The starting design is an antibody Fv whose light chain lies against the helices of its target, COX assembly mitochondrial protein, with the heavy chain making further contacts. Residues are numbered sequentially along each chain.

Target: MLTGDPEDRSLRNIEIDVLIPKKMRDKARDEICTEEVKAFTECCKNSSIFMVITCRKENTALKNCLDKWYQNEEFKNKCKEEYLDERSEFRRTGIPRKHNK

Starting design: VH: EVQLQESGPSLVKPSQTLSLTCSVTGDSITSDYWSWIRKFPGNKLEYMGYISDSGVTYYHPSLKSRISITRDTSKNQYYLQLNSVTTEDTATYYCARSRGDYWGQGTSVTVSS VL: DIVLTQSPATLSVTPGDSVSLSCRASQSVSIFLHWYQQKSHESPRLLIKYANQRVSGIPSRFSGSGSGTDFTLSINSVETEDFGMYFCQQDLTKLRTFGGGTKLEIK

Backbone model:
């Protein structure tokens, strides 16, 4: 079964609407919005079962950071290029990609 | 805590291959992107390339014909191979997590006859 | 290639002075511009990421500003441990590039 053309750079709708946005969110959470993640996590450690209500300020700051980067076109294009490079490698070798942690 | 350490020869003859190892502890090399950077005499930094969490490589175009970055996930190490070196490759070589937050100490490599 | 031009090449100051270091990109890098410090015999140290985000553990006297093509690293009241090289670096493109550096030295 063919895995696709490694040199094809076109995108399917699921890639545009789901896979690339997921990569953007994961990268922003893991690399860019790290202080907002830390602040929310620390607040949650100190809070009861109502942590979303108790840590509303920290949660809003994190959400706003992630949304800002989701709207950024240069960041989207950067993540798209990374996605396409990973897809090209999979199509060339047949070795499945690991999900980002 | 993430730590990186470069190892390899400090002297290489022209036309030979420079081979360096980066040993990583405190993080898995499959969890992030890992880079090689070098600093020339005169304090000029050059980004040589990287290997991604999934093993995809990218190389500086000027080096593409003679550079290779590989990894051994079982040893948690990644490697630089630079073929056909000249005296212009004399530099301090660094391995680093590509986000720039963790660097090795650097290893000085001189290319001389 | 995106070329980063840092100025001045050398900045001679007395501890306590406040300084600004410039980095100009040959084309827009948006906010994908980072600042590193490198002291003698040390590895580079990330100070500022994404133009203006100070890294945890970096003193508040360091700050970054700018977007697009013009970026500034500011150091309020330089301390003796601040002398060394400062580099900007962009990672908007896969070909990541560094500026030529600014040497901050004691007058």
């Amino acid at each position: 079964m063919l895995t696709g053309d490694p040199e094809d750079r076109s995108l399917r709708n699921i890639e545009i609407d789901v896979l690339i946005p997921k990569k953007m969110r994961d990268k922003a959470r893991d690399e860019i919005c790290t202080e907002e993640v830390k602040a929310f996590t620390e607040c949650c450690k100190n809070s009861s079962i109502f942590m979303v209500i108790t840590c509303r300020k920290e949660n809003t700051a994190l959400k706003n950071c992630l949304d800002k980067w989701y709207q950024n076109e240069e960041f989207k294009n950067k993540c798209k290029e990374e996605y396409l490079d990973e897809r090209s490698e999979f199509r060339r070798t047949g070795i499945p990609r690991k999900h980002n942690k | 805590e993430v730590q990186l350490q470069e190892s390899g020869p400090s002297l290489v003859k022209p036309s030979q291959t420079l081979s360096l190892t980066c040993s990583v502890t405190g993080d898995s090399i499959t969890s992030d992107y890992w880079s090689w950077i070098r600093k020339f005499p005169g304090n000029k930094l050059e980004y040589m390339g990287y290997i991604s969490d999934s093993g995809v490589t990218y190389y500086h175009p000027s080096l593409k014909s003679r550079i290779s970055i590989t990894r051994d996930t079982s040893k948690n190490q990644y490697y630089l191979q630079l073929n056909s070196v000249t005296t212009e490759d004399t530099a301090t070589y660094y391995c680093a997590r590509s986000r720039g937050d963790y660097w090795g100490q650097g290893t000085s490599v001189t290319v001389s006859s | 290639d995106i070329v980063l031009t840092q100025s001045p090449a050398t900045l001679s100051v007395t501890p306590g002075d406040s300084v600004s270091l410039s980095c100009r990109a040959s084309q827009s890098v948006s906010i994908f511009l980072h600042w590193y410090q490198q002291k003698s015999h040390e590895s580079p140290r990330l100070l500022i990421k994404y133009a203006n985000q100070r890294v945890s553990g970096i003193p508040s006297r360091f700050s970054g500003s700018g977007s697009g093509t013009d970026f500034t690293l500011s150091i309020n009241s330089v301390e003796t441990e601040d002398f060394g090289m400062y580099f900007c670096q962009q990672d908007l493109t896969k070909l990541r590039t560094f500026g030529g550096g600014t040497k901050l030295e004691i007058k």

In the light chain, Phe32 packs against target Trp69, Glu74, Phe75 and Lys78, while Lys49 hydrogen-bonds to target Glu31 and Thr34. Light Lys94 forms a salt bridge with target Asp85 but also lies near the like charge of target Arg9. Heavy Val56 rests on target Asp85 and Glu89, and heavy Arg99 on target Glu31. All structures and binding outcomes described here are computational predictions, and none has been measured.

The first design carries light I31S, and predicted binding is stronger. Ile31 packs on target Trp69, whereas the smaller serine only grazes it, and light Tyr50 now packs against that tryptophan. Removing bulk may let the tyrosine settle onto the indole ring. The substitution is carried forward.

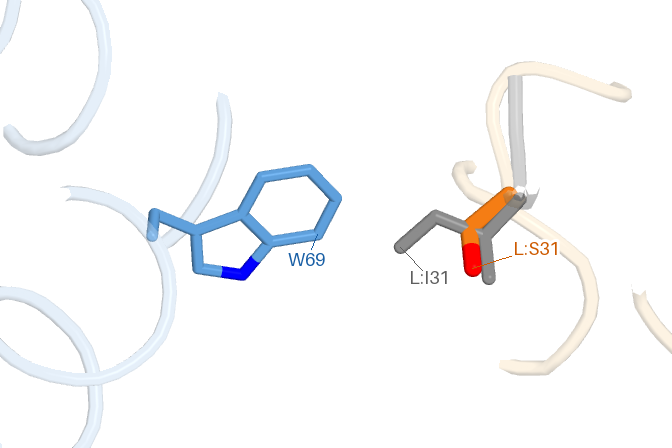
Light I31S beside target Trp69, with the old side chain gray, the new one orange and target residues blue. The close-ups each come from a single predicted structure, whose polar contacts are dashed; only those that persist from model to model count as bonds in the text.

Adding light D91N leaves predicted binding essentially unchanged. Both residues hydrogen-bond to target Lys78 through their own backbone, which may explain why the side-chain charge is dispensable. Light Lys94 is no longer close to target Arg9, without evident benefit. Asp91 stays.

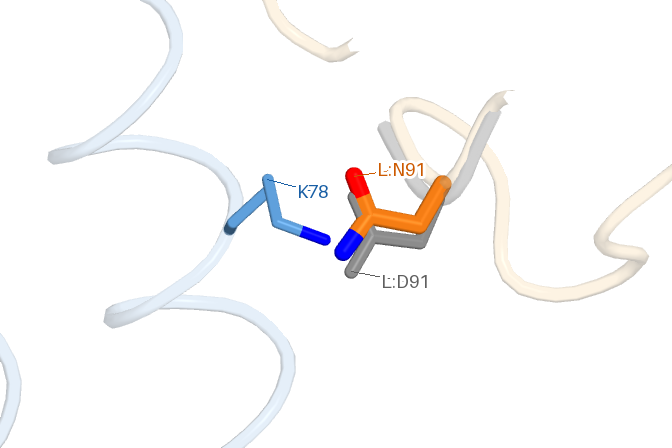
Light D91N with target Lys78.

With light S30T, the design is predicted to bind more weakly than the best design so far. Serine and threonine both pack on target Glu74, so the contacts do not show why the added methyl group is costly. Ser30 is retained.

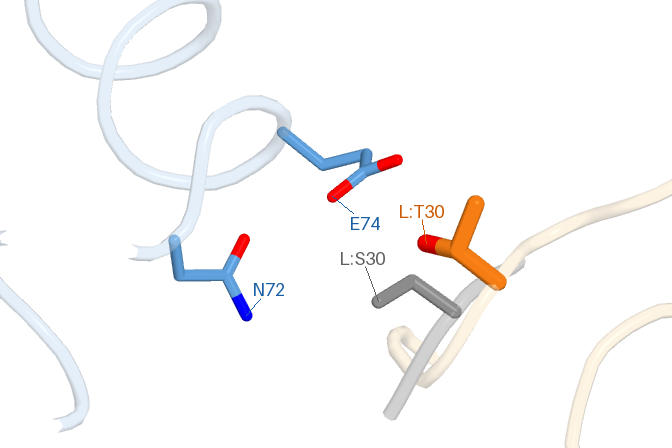
Light S30T with target Asn72 and Glu74.

Light Q53I gives a design that is superior by the score. Gln53 brushes target Ile32 and Trp69, and isoleucine brushes only Ile32, but light Tyr50 gains a hydrogen bond to target Glu31. The benefit may therefore be indirect, with the nonpolar neighbor helping to orient the tyrosine. Light I31S/Q53I becomes the best design so far and the basis for what follows.

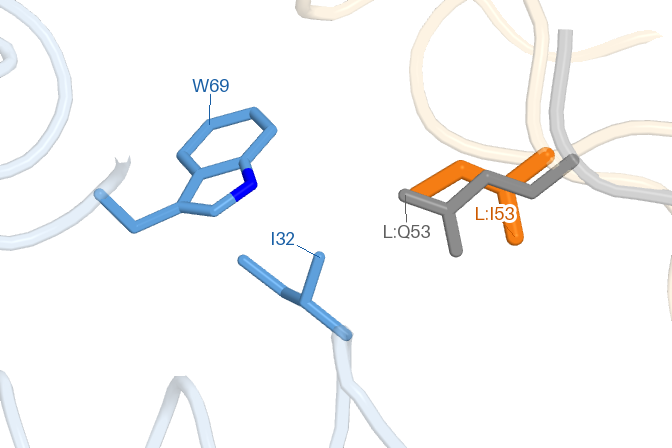
Light Q53I with target Ile32 and Trp69.

Predicted binding is weaker with light Y50L. Leucine preserves the packing on target Ile32 and Trp69 but has no hydroxyl to bond with target Glu31, and light Lys49 also loses its hydrogen bond to target Thr34. Hydrophobic contact alone seems insufficient here, and the tyrosine is kept.

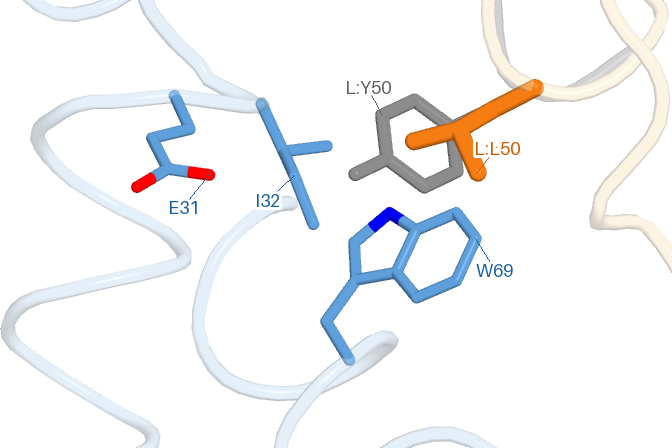
Light Y50L with target Glu31, Ile32 and Trp69.

Light K49S is inferior by the score. Although it belongs to the framework, Lys49 reaches both the backbone of target Glu31 and target Thr34 with hydrogen bonds. Serine makes no consistent contact, presumably because it is too short to span the gap. The lysine remains.

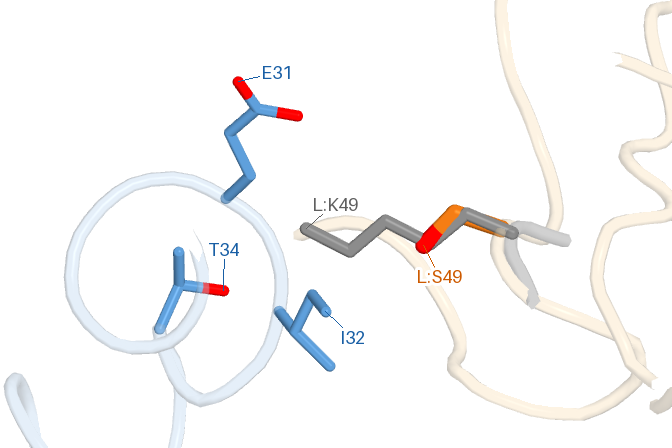
Light K49S with target Glu31, Ile32 and Thr34.

In the heavy chain, T30N makes no appreciable difference to predicted binding. Thr30 has no lasting contact with the target, and asparagine only skims target Lys98. The position appears too peripheral for this exchange to matter, and it is not adopted.

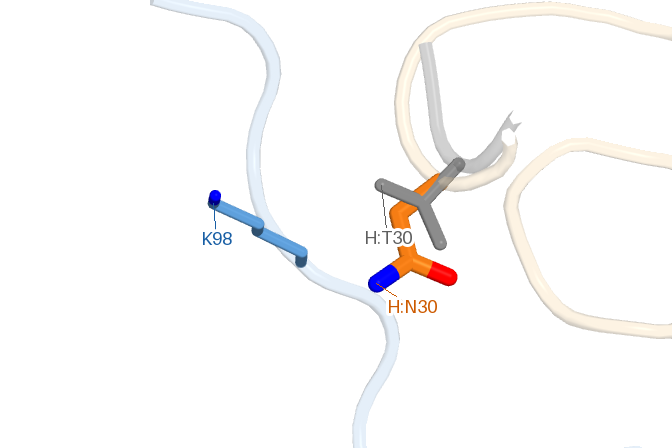
Heavy T30N with target Lys98.

The design with light Y50E is predicted to bind much more weakly. Glutamate still lies against target Ile32 and Trp69, but the hydrogen bond to target Glu31 is gone. A carboxylate is probably doubly unsuitable here, since it faces nonpolar side chains and sits near another acid. The substitution is discarded.

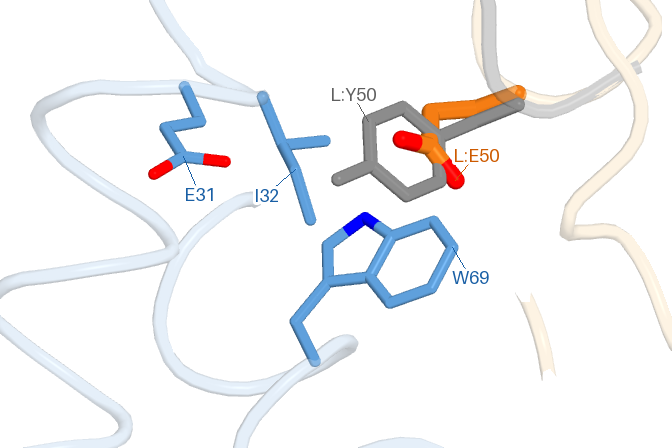
Light Y50E with target Glu31, Ile32 and Trp69.

Light S30N is about level with the best design so far by the score. Asparagine keeps the packing on target Glu74 and adds hydrogen bonds to target Asn72 and Glu74. Such bonds may do little more than replace those otherwise made with water, so serine stays.

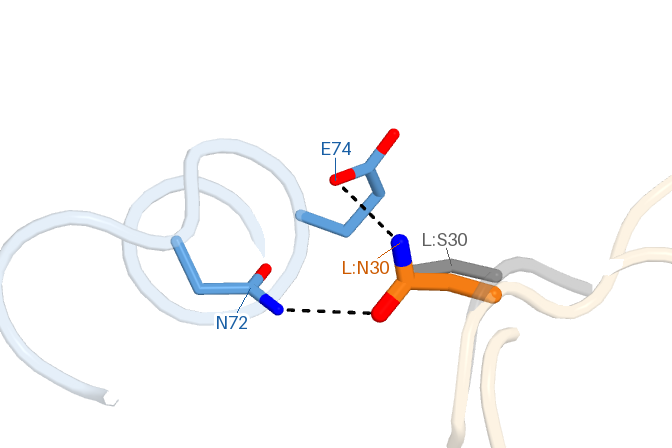
Light S30N with target Asn72 and Glu74.

For light F32K, predicted binding is far weaker. The variant cannot be placed on the target with confidence, so its contacts are unknown. Phe32 fits among target Trp69, Phe75, Glu74 and Lys78, and a flexible, charged lysine is probably a poor replacement for a flat ring in this partly aromatic site. Phenylalanine is retained.

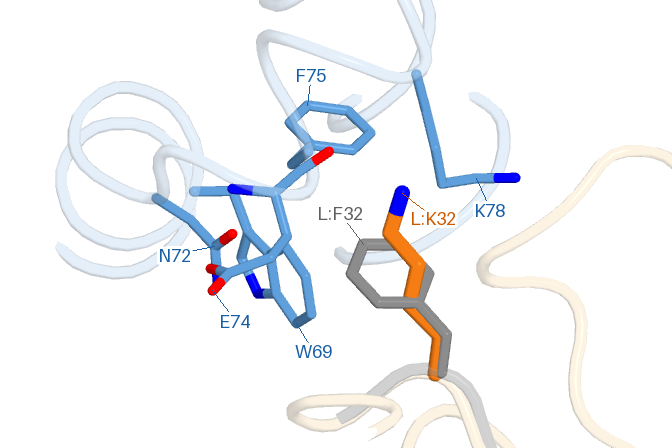
Light F32K, overlaid on the earlier design's pose, with target Trp69, Asn72, Glu74, Phe75 and Lys78.

Exchanging isomers with light L92I has little effect on predicted binding. Leucine packs on target Glu74, whereas isoleucine gives up that contact and only glances off target Lys78. The leucine's packing thus seems to contribute little, though the design keeps it.

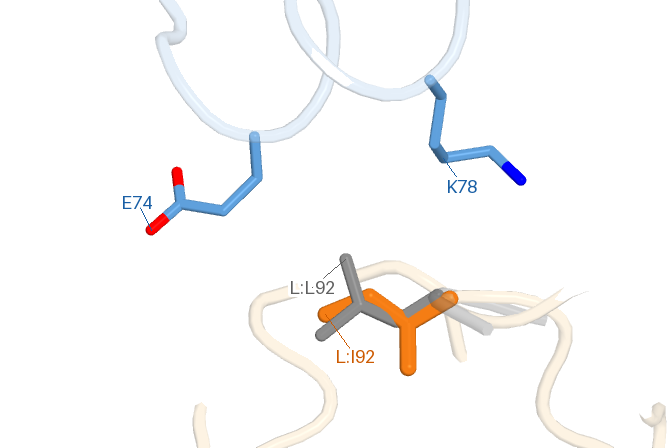
Light L92I with target Glu74 and Lys78.

Light S30Q is predicted to bind more weakly, and is set aside. Glutamine packs on target Glu74 as serine does and also hydrogen-bonds to it, so the contacts do not account for the decline. Together with the asparagine result, this suggests that an added hydrogen bond is no guarantee of improvement.

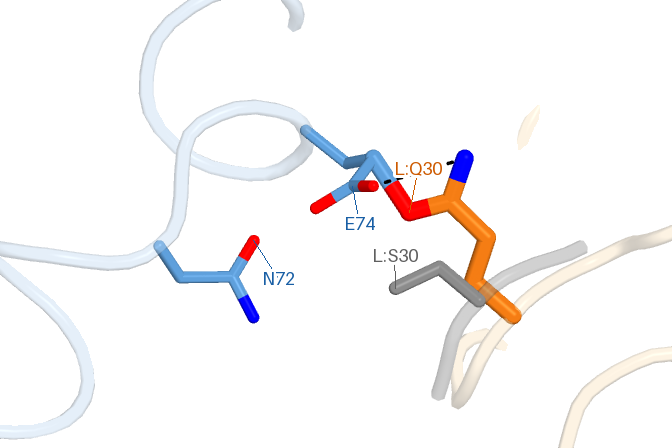
Light S30Q with target Asn72 and Glu74.

Predicted binding holds roughly steady with heavy S54G. Ser54 makes only marginal contact with target Glu86 and Glu89, and glycine makes no consistent contact at all. The side chain apparently contributes little, and the best design so far is unchanged.

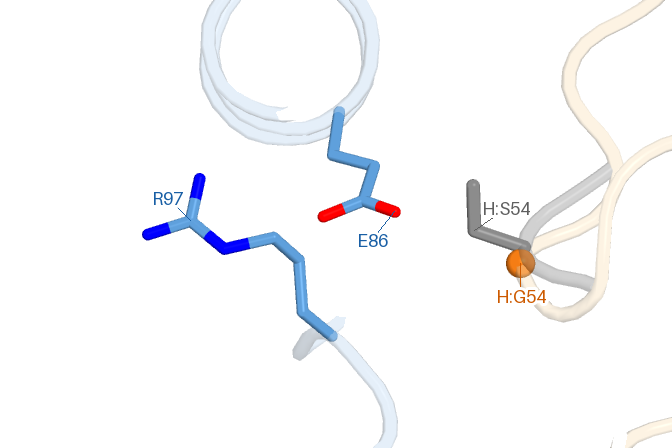
Heavy S54G with target Glu86 and Arg97.

Light K94R yields a design that is inferior by the score. Arginine maintains the salt bridge to target Asp85 and avoids target Arg9, but light Arg96 now approaches the like charge of target Lys78, and light Leu92 loses its packing on target Glu74. The larger head group may disturb the CDR-L3 loop as a whole, since losing that packing had little effect in L92I. Lysine stays.

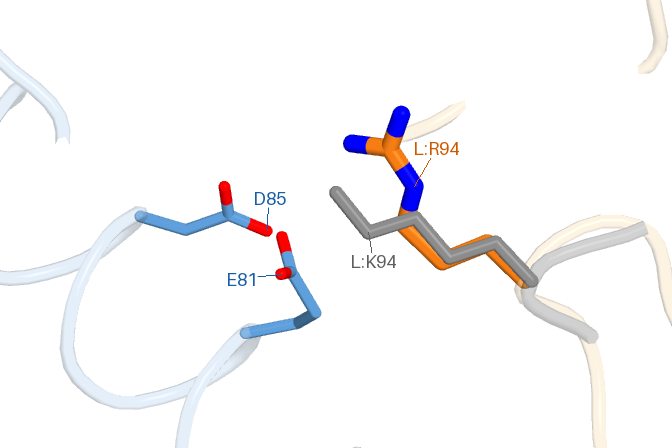
Light K94R with target Glu81 and Asp85.

With light Y50D, predicted binding is much weaker, and the substitution is not kept. No reliable bound arrangement emerges to compare with the tyrosine's contacts to target Glu31, Ile32 and Trp69. Aspartate probably shares the charge mismatch of glutamate while offering even less surface for packing.

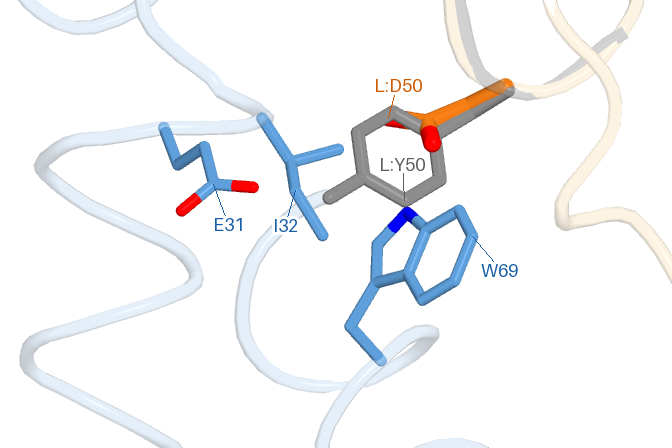
Light Y50D, overlaid on the earlier design's pose, with target Glu31, Ile32 and Trp69.

The best design overall is light I31S/Q53I. It is predicted to bind far more tightly than the starting design, although confidence in its modelled interface is only moderate.

Final design: VH: EVQLQESGPSLVKPSQTLSLTCSVTGDSITSDYWSWIRKFPGNKLEYMGYISDSGVTYYHPSLKSRISITRDTSKNQYYLQLNSVTTEDTATYYCARSRGDYWGQGTSVTVSS VL: DIVLTQSPATLSVTPGDSVSLSCRASQSVSSFLHWYQQKSHESPRLLIKYANIRVSGIPSRFSGSGSGTDFTLSINSVETEDFGMYFCQQDLTKLRTFGGGTKLEIK

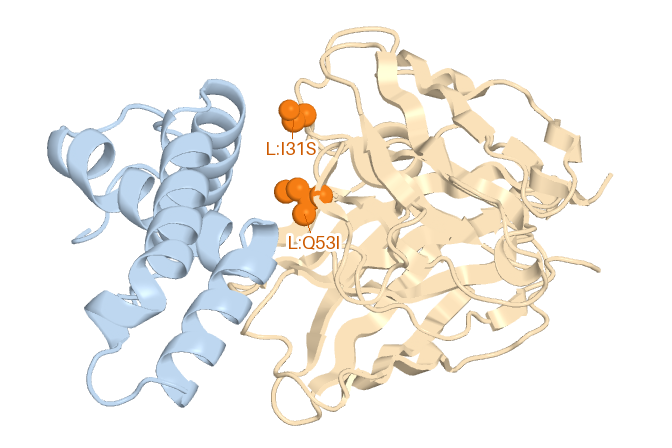
The final complex, with the target pale blue, the binder pale orange and the side chains that differ from the start as orange spheres.

Against this target, the predictions favor an interface built on light positions 32, 49 and 50. Position 32 suits an aromatic ring that can pack against target Trp69 and Phe75. Position 49 suits a long hydrogen-bond donor, lysine, that reaches target Thr34 and the backbone of target Glu31. Position 50 suits tyrosine, which both covers target Ile32 and Trp69 and bonds to target Glu31. A small serine at light 31 and a nonpolar isoleucine at light 53 appear to help by improving that tyrosine's contacts. Lysine is preferred to arginine at light 94, opposite target Asp85, and light 30 accepts serine or asparagine.

In the heavy chain, Tyr33 packs on target Glu82, Val56 on target Asp85 and Glu89, and Arg99 on target Glu31 while bonding to the backbone of target Asp30, though the importance of these contacts is untested. The predictions argue most strongly against an acid at light 50 or lysine at light 32, and also against leucine at light 50, serine at light 49, and threonine or glutamine at light 30.